# Antibody substitutions against an mRNA interferase

The target is an mRNA interferase from Bacillales: MKRGDVYLADLSPVKGSEQGGKRPVVIIQNNTGNKYSPTVIVAAITGKINKAKIPTHVEIDADTYHLDMDSVILLEQIRTIDKKRLLERLTNLSEEKMKEVDNALAISVDLHPLT

The starting antibody Fv, with heavy and light chains each numbered sequentially: VH: QVQLKQSGPGLVQPSQSLSITCTVSGFSVNSGRAHWVRQSPGKGLEWLGVIRGKRRKTYNTPFTSRLSINKDNSKSQVFFKMNSLQSNDTAIYYCARKSPFDYGVLAYWGQGTLVTVSA VL: DILLTQSPVILSVSPGERVSFSCRASQSKPYRGHWYQQRTNGSPRLLIKYDDYLDDGIPSRFSGSGSGTDFTLSINSVESEDIADYYCQQHQSNLLTFGAGTKLELK

The two are predicted to dock like this:
Amino acid sequence: MKRGDVYLADLSPVKGSEQGGKRPVVIIQNNTGNKYSPTVIVAAITGKINKAKIPTHVEIDADTYHLDMDSVILLEQIRTIDKKRLLERLTNLSEEKMKEVDNALAISVDLHPLT
Amino acid sequence: QVQLKQSGPGLVQPSQSLSITCTVSGFSVNSGRAHWVRQSPGKGLEWLGVIRGKRRKTYNTPFTSRLSINKDNSKSQVFFKMNSLQSNDTAIYYCARKSPFDYGVLAYWGQGTLVTVSA
Amino acid sequence: DILLTQSPVILSVSPGERVSFSCRASQSKPYRGHWYQQRTNGSPRLLIKYDDYLDDGIPSRFSGSGSGTDFTLSINSVESEDIADYYCQQHQSNLLTFGAGTKLELK
């Protein structure tokens, strides 16, 4: 498992406005953690294309990434989950797409250079 | 609510080609992955291949030289063709599909097409 | 390639008994086990996915588990309608691989 891999994961149970159920997630944890930790940090993916665009969302194309539908990575829906919640590896994102993810993640958690 | 209905021949001569059409009803006409699996006496279930899109096909290695899977989304149909049949290709041939949000499992199966290759 | 070995070939039980089906993968990989039922003259029916998830509409007497190379399907109280062949399956990278099956009979 590597950073940028997309897995089918079981995110249930959840509370309130959290993204739950079986859905794709992208691995955003560093690869040292991916190798040695029993847990992994992920961002939820949704197929709801009608969401208003915000800077923490990254669009991913179904044909390019072999998904069932065009999807959006939600960098505001970040979770640490046990690796047992990962059901199957679906695909991996390109380095270019992961640069978009990195930027959206930094915005989401307010990590950018202060000048 | 998804249903798969198969057509095609029962008896095939050696060295001939097999063609089976799988018609999908219910919903998600343009979505999902169509798999083909056969079942022969004594060997059980063998996965043959999958079509995910017009150019996105994966065939099980022993069948790559003689298998062709295609689809026509406007007709909700998947087409299976296998060339150069021999007697050990006698089997029931199934088309199958996954549920939404599941991967690597086959929730919907056609009724099967018995294909007999004369010895 | 990773082979799935099912044992035993035949299980004979009385109604109401608990029965377990065994499936072993030849290598330990992070692949989940899936299970299908096939009645005489029927198509395969998905029972269990991802080791222990019951598919929609499957009776709760069915359960599954998986650990390492070992995968188990259980019926906690066998009914006459459960007479069938049972197959384990894994999605192994680009392949779907099936076990050879176990036949369940009534005594």

Every structure and every effect on binding described here comes from a prediction model, and none is measured.

## Heavy R33L + light Y50L

Heavy R33L + light Y50L scores below the starting design, which remains the running best. The substitutions replace an arginine in CDR-H1 and a tyrosine in CDR-L2 with leucines. Neither antibody has a reliable position on the target, so contacts cannot explain the decline.

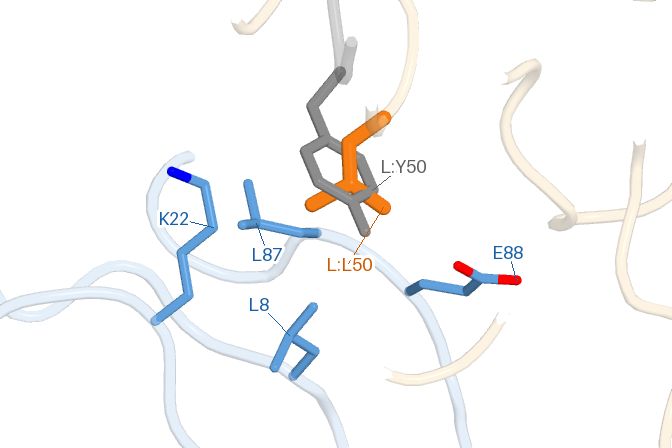
Light Y50L is shown with target L8, K22, L87 and E88, the old side chain in gray, the new one in orange and target residues in blue. Each close-up shows one of several predicted models, with close polar atoms joined by dashes; a bond that most other predictions lack is treated as absent in the text.

## Heavy Y103R

Heavy Y103R leaves predicted binding about unchanged and is not kept. Exchanging an aromatic ring for a positive charge in CDR-H3 still yields no settled complex from which to read contacts.

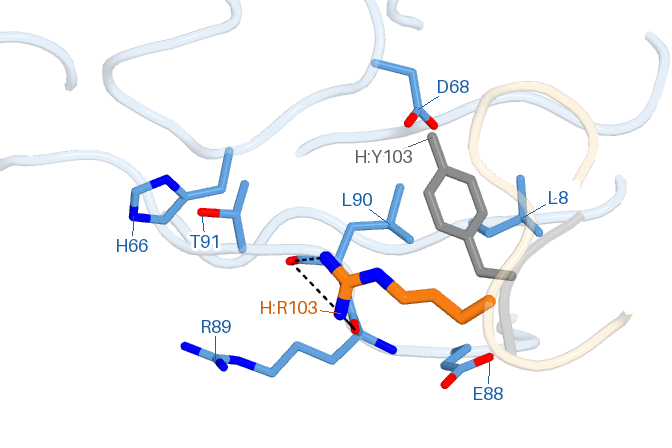
Heavy Y103R is shown with target residues including D68, E88, R89 and L90.

## Heavy R56T + Y103H

Heavy R56T + Y103H is predicted to diminish binding, and the starting design stands. CDR-H2 loses a positive charge and CDR-H3 receives a smaller ring, but the placement remains too uncertain to blame either substitution.

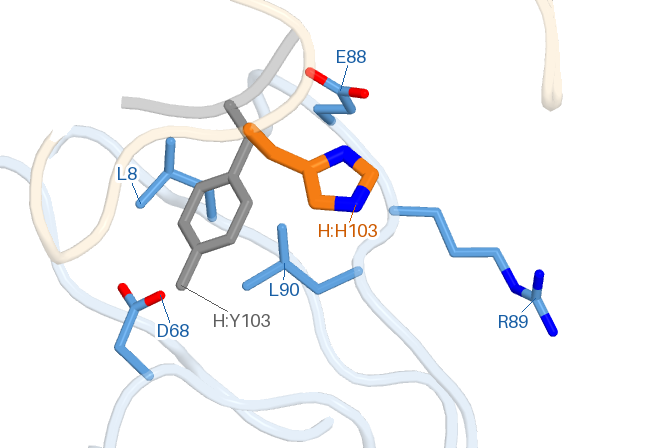
Heavy Y103H is shown with target L8, D68, E88, R89 and L90.

## Heavy P100L

Heavy P100L scores above the starting design and becomes the running best. The antibody now has a well-defined position, with the new CDR-H3 leucine resting against target loop residues D68 and M69. Leucine offers more nonpolar reach than proline and frees the backbone from proline's ring; either property could help the loop seat itself.

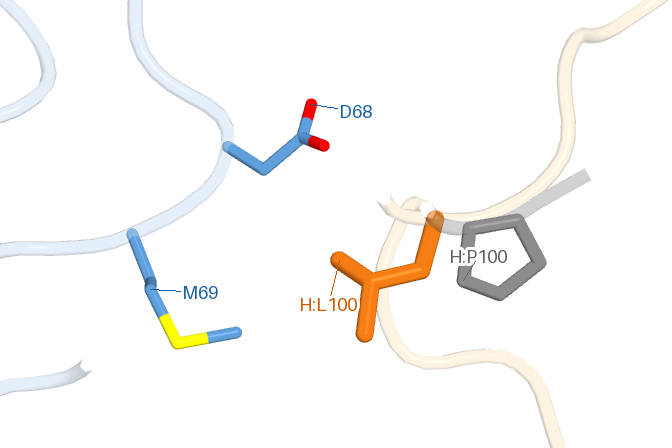
Heavy P100L is shown with target D68 and M69.

## Heavy R52Y + F101W

Heavy R52Y + F101W is predicted to boost binding, and both substitutions carry forward. In CDR-H2, the arginine had no consistent partner, whereas the tyrosine lies against target H66. In CDR-H3, tryptophan preserves phenylalanine's contact with target P24 and its backbone hydrogen bond to D68, while spreading over L67, D68 and M69.

Hydrogen bonds also appear from the heavy K54 backbone to target D63, and from the heavy G104 backbone and light Y50 to target E88. Broader aromatic coverage plausibly explains the gain, though the two substitutions cannot be credited separately.

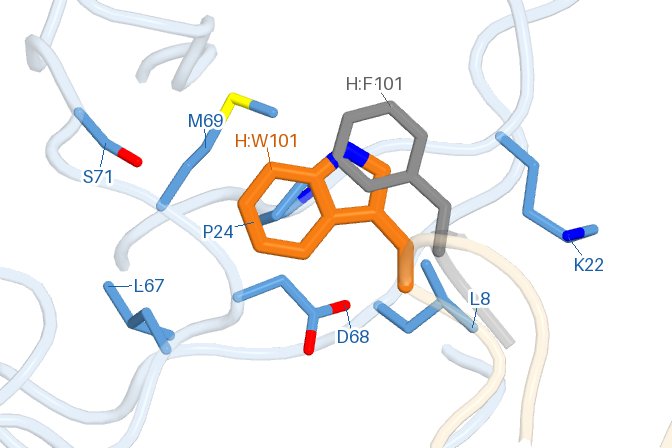
Heavy F101W is shown with target residues including P24, L67, D68 and M69.

## Heavy Y52G + G104F

Heavy Y52G + G104F scores far below the running best and is discarded. Glycine gives up the ring that lay against target H66. In CDR-H3, the added phenylalanine reaches target L90, but the backbone hydrogen bond to E88 disappears.

Heavy L100, W101 and Y103 each lose an interaction with target D68. New salt bridges from heavy K54 to target D61 and D70 do not compensate. The pattern suggests that a bulky residue at heavy 104 displaces the loop, although removing the tyrosine may matter too.

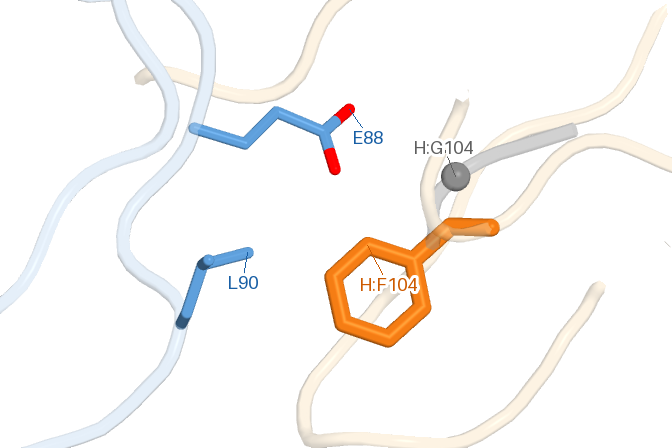
Heavy G104F is shown with target E88 and L90.

## Light K49I + Y50I

With light K49I + Y50I, predicted binding falls sharply, and the running best is unchanged. The framework lysine sat close to the positive charge of target K22, so isoleucine removes a possible repulsion. Its neighbor Y50, however, covered target L8, L87 and E88 and hydrogen-bonded to E88. Isoleucine has neither the ring nor the hydroxyl for that role. The mutant has no dependable placement, and the lost tyrosine is the likelier cause.

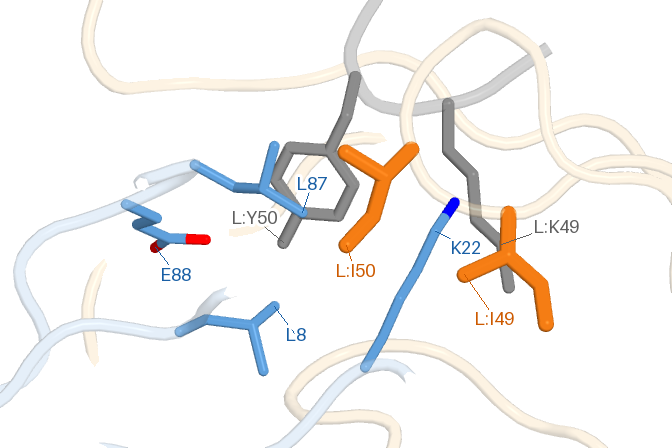
Light K49I + Y50I is shown with target L8, K22, L87 and E88.

## Heavy D102M + Y103H + G104S

Heavy D102M + Y103H + G104S scores above the running best and replaces it. In this stretch of CDR-H3, methionine trades aspartate's salt bridge with target K22 for packing against K22 and L8. Lysine has a long hydrocarbon stem, so a nonpolar partner can suit it. Histidine relinquishes tyrosine's contacts with target L67 and D68, stays against L90 and gains a backbone hydrogen bond to E88. Serine keeps glycine's backbone bond to target E88 and adds one through its hydroxyl.

Light Y53 now meets target K22, and light K49 no longer crowds that charge, although light H91 loses a hydrogen bond to target E88. The benefit belongs to the set, since no mutant isolates a member in this background.

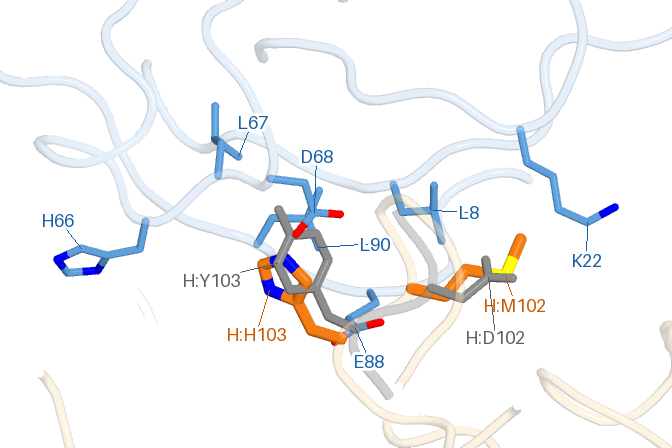
Heavy D102M + Y103H is shown with target residues including L8, K22, D68, E88 and L90.

## Heavy L100K + W101V + light Y53D

Heavy L100K + W101V + light Y53D is predicted to diminish binding greatly and is set aside. The heavy leucine and tryptophan covered target D68 and M69, with the tryptophan also reaching P24. Light Y53, in CDR-L2, lay across target D10, K22 and L87 and hydrogen-bonded to D10. Replacing these side chains with charges and a small valine leaves no well-defined complex, probably because so much packing surface goes at once.

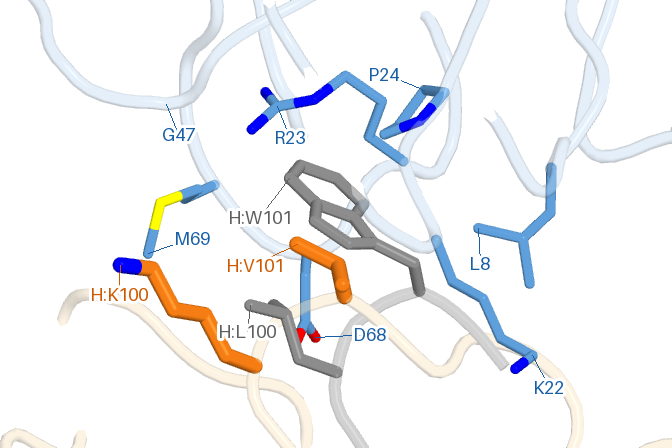
Heavy L100K + W101V is shown with target residues including P24, D68 and M69.

## Heavy K98D + S104Y + light Y53G

Heavy K98D + S104Y + light Y53G also lands far below the running best. Reversing the charge at heavy 98 in CDR-H3 turns a salt bridge with target D68 into a likely repulsion. Tyrosine at heavy 104 only grazes target E88, and both it and heavy H103 lack the former hydrogen bonds to that residue. Glycine at light 53 makes no consistent contact. Fresh hydrogen bonds to target H66 and D68 cannot rescue a mutant in which every substitution has a plausible cost.

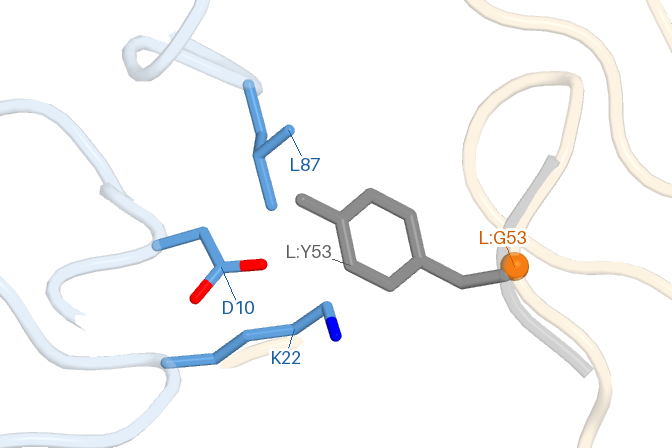
Light Y53G is shown with target D10, K22 and L87.

## Heavy S104Y + light Y53E

Heavy S104Y + light Y53E brings a large predicted loss of binding, so neither substitution is kept. The heavy tyrosine presses against target E88 without serine's hydrogen bonds. The light glutamate forms a salt bridge with target K22 but abandons D10 and L87.

Light D52 also pairs with target K22, while approaching the like charge of D10, and heavy Y52 and R56 let go of target H66. The added salt bridges appear to be poor compensation for this disturbed fit.

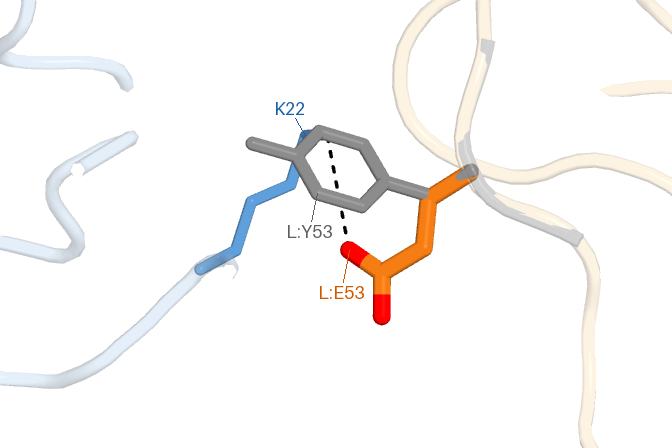
Light Y53E is shown with target K22, the old binder laid onto the new pose.

## Heavy R33K + S99P + light Y53F

Heavy R33K + S99P + light Y53F scores below the running best and is dropped. Lysine at heavy 33 loses arginine's faint contact with target H66, while proline in CDR-H3 merely brushes target D68, as serine did. Phenylalanine at light 53 still covers target D10 and K22, but has no hydroxyl to bond to D10 and no longer touches L87.

Heavy Y52 also leaves target H66, and heavy L100 leaves M69. The decline is milder than in the other mutants at light 53, which is consistent with the ring having value, although the accompanying substitutions differ.

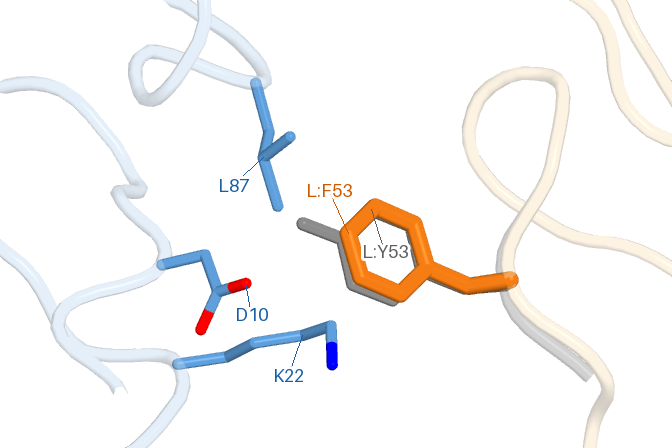
Light Y53F is shown with target D10, K22 and L87.

## Heavy W101L + S104Y

For heavy W101L + S104Y, the score drops far below the running best, which stays in place. Leucine lacks the broad face with which tryptophan spanned target P24, D68 and M69, and tyrosine again replaces the serine bonded to target E88. No reliable complex emerges. Every mutant with a large ring at heavy 104 has fared poorly, though always in the company of other substitutions.

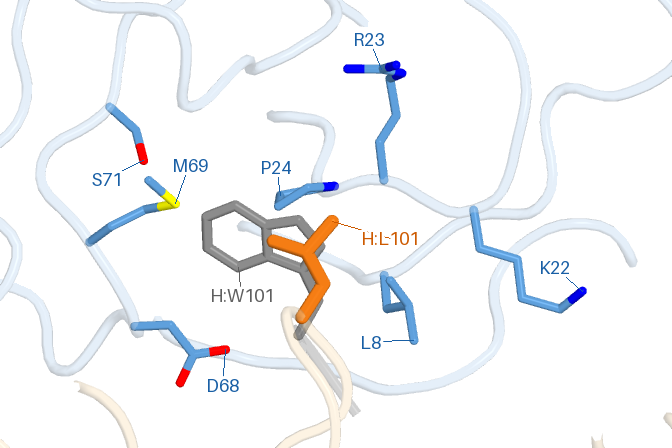
Heavy W101L is shown with target residues including P24, D68 and M69.

## Light Y31E + H91K

Light Y31E + H91K is predicted to boost binding and becomes the running best. Light 31, in CDR-L1, has no steady partner as either residue. In CDR-L3, the histidine was likewise unengaged, but the longer, positive lysine lies along target E88, forms a salt bridge with it and hydrogen-bonds to the R89 backbone.

Meanwhile, a hydrogen bond to target H66 passes from heavy R56 to heavy Y52. The lysine is the probable source of the gain, but it is not tested alone.

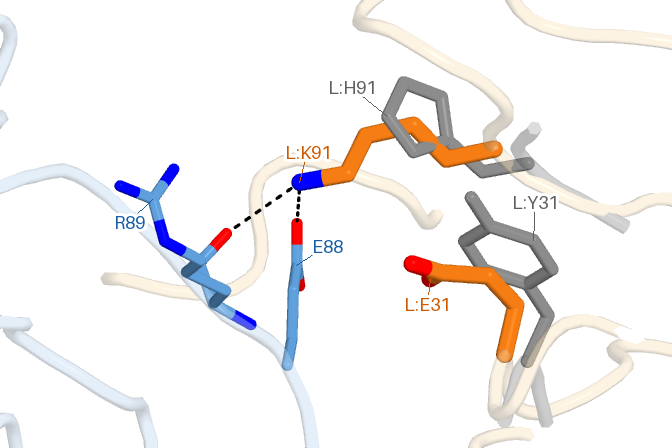
Light Y31E + H91K is shown with target E88 and R89.

## Heavy L100V + light Y50L

Heavy L100V + light Y50L scores far below the running best and is not retained. The shorter valine scarcely reaches target D68 and M69. Leucine at light 50 keeps contact with target L87 but loses L8 and E88, including the hydrogen bond.

Heavy M102 slips off target K22, and light K91 loses its packing on E88 and its bond to R89. New contacts from heavy S31 and light R32 do not offset this. Both replacements are hydrophobic, which suggests that reach and shape matter as well as nonpolar character.

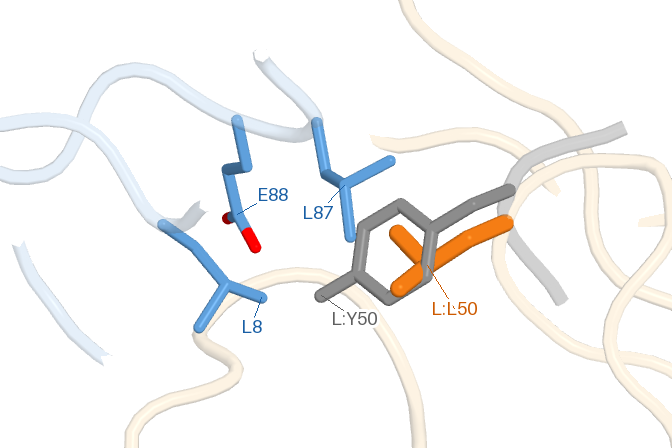
Light Y50L is shown with target L8, L87 and E88.

## The resulting antibody

The overall best design carries heavy R52Y + P100L + F101W + D102M + Y103H + G104S and light Y31E + H91K. It scores far above the starting design and has a confidently predicted interface.

Its sequence is: VH: QVQLKQSGPGLVQPSQSLSITCTVSGFSVNSGRAHWVRQSPGKGLEWLGVIYGKRRKTYNTPFTSRLSINKDNSKSQVFFKMNSLQSNDTAIYYCARKSLWMHSVLAYWGQGTLVTVSA VL: DILLTQSPVILSVSPGERVSFSCRASQSKPERGHWYQQRTNGSPRLLIKYDDYLDDGIPSRFSGSGSGTDFTLSINSVESEDIADYYCQQKQSNLLTFGAGTKLELK

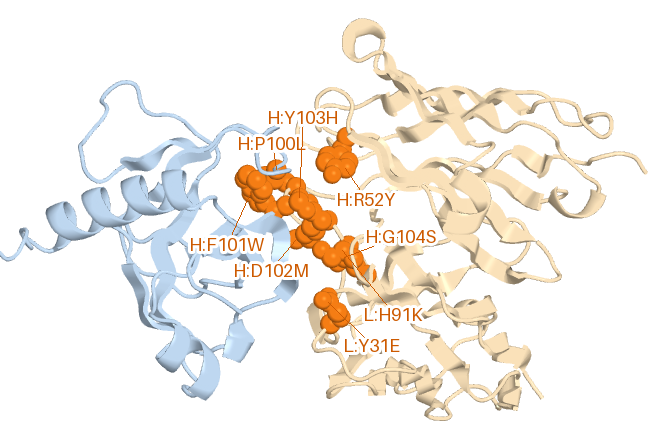
The whole final complex is shown with the target in pale blue, the binder in pale orange and the side chains that differ from the start as orange spheres.

## What the predictions favor

Around target D68 and M69, the predictions favor leucine at heavy 100, a broad aromatic at heavy 101 that also reaches P24, and a positive charge at heavy 98 to pair with D68. Only the leucine's benefit is shown by a single substitution; the other preferences are inferred from combinations and contacts. Nearby, heavy Y52 and R33 engage target H66, while heavy K54 and R56 hold D63.

Target E88 appears to want hydrogen-bond donors and a countercharge. These come from the heavy H103 backbone, a small serine at heavy 104, tyrosine at light 50 and lysine at light 91. The adjoining surface of target L8, D10, K22 and L87 suits tyrosines at light 50 and 53, which both pack and hydrogen-bond, with heavy M102 against K22. Light R32 adds bonds to the target backbone at K84 and L86.

The predictions argue against large rings at heavy 104, smaller side chains at heavy 100 and 101, an acid at heavy 98, and replacing either CDR-L2 tyrosine, even to gain a salt bridge with target K22.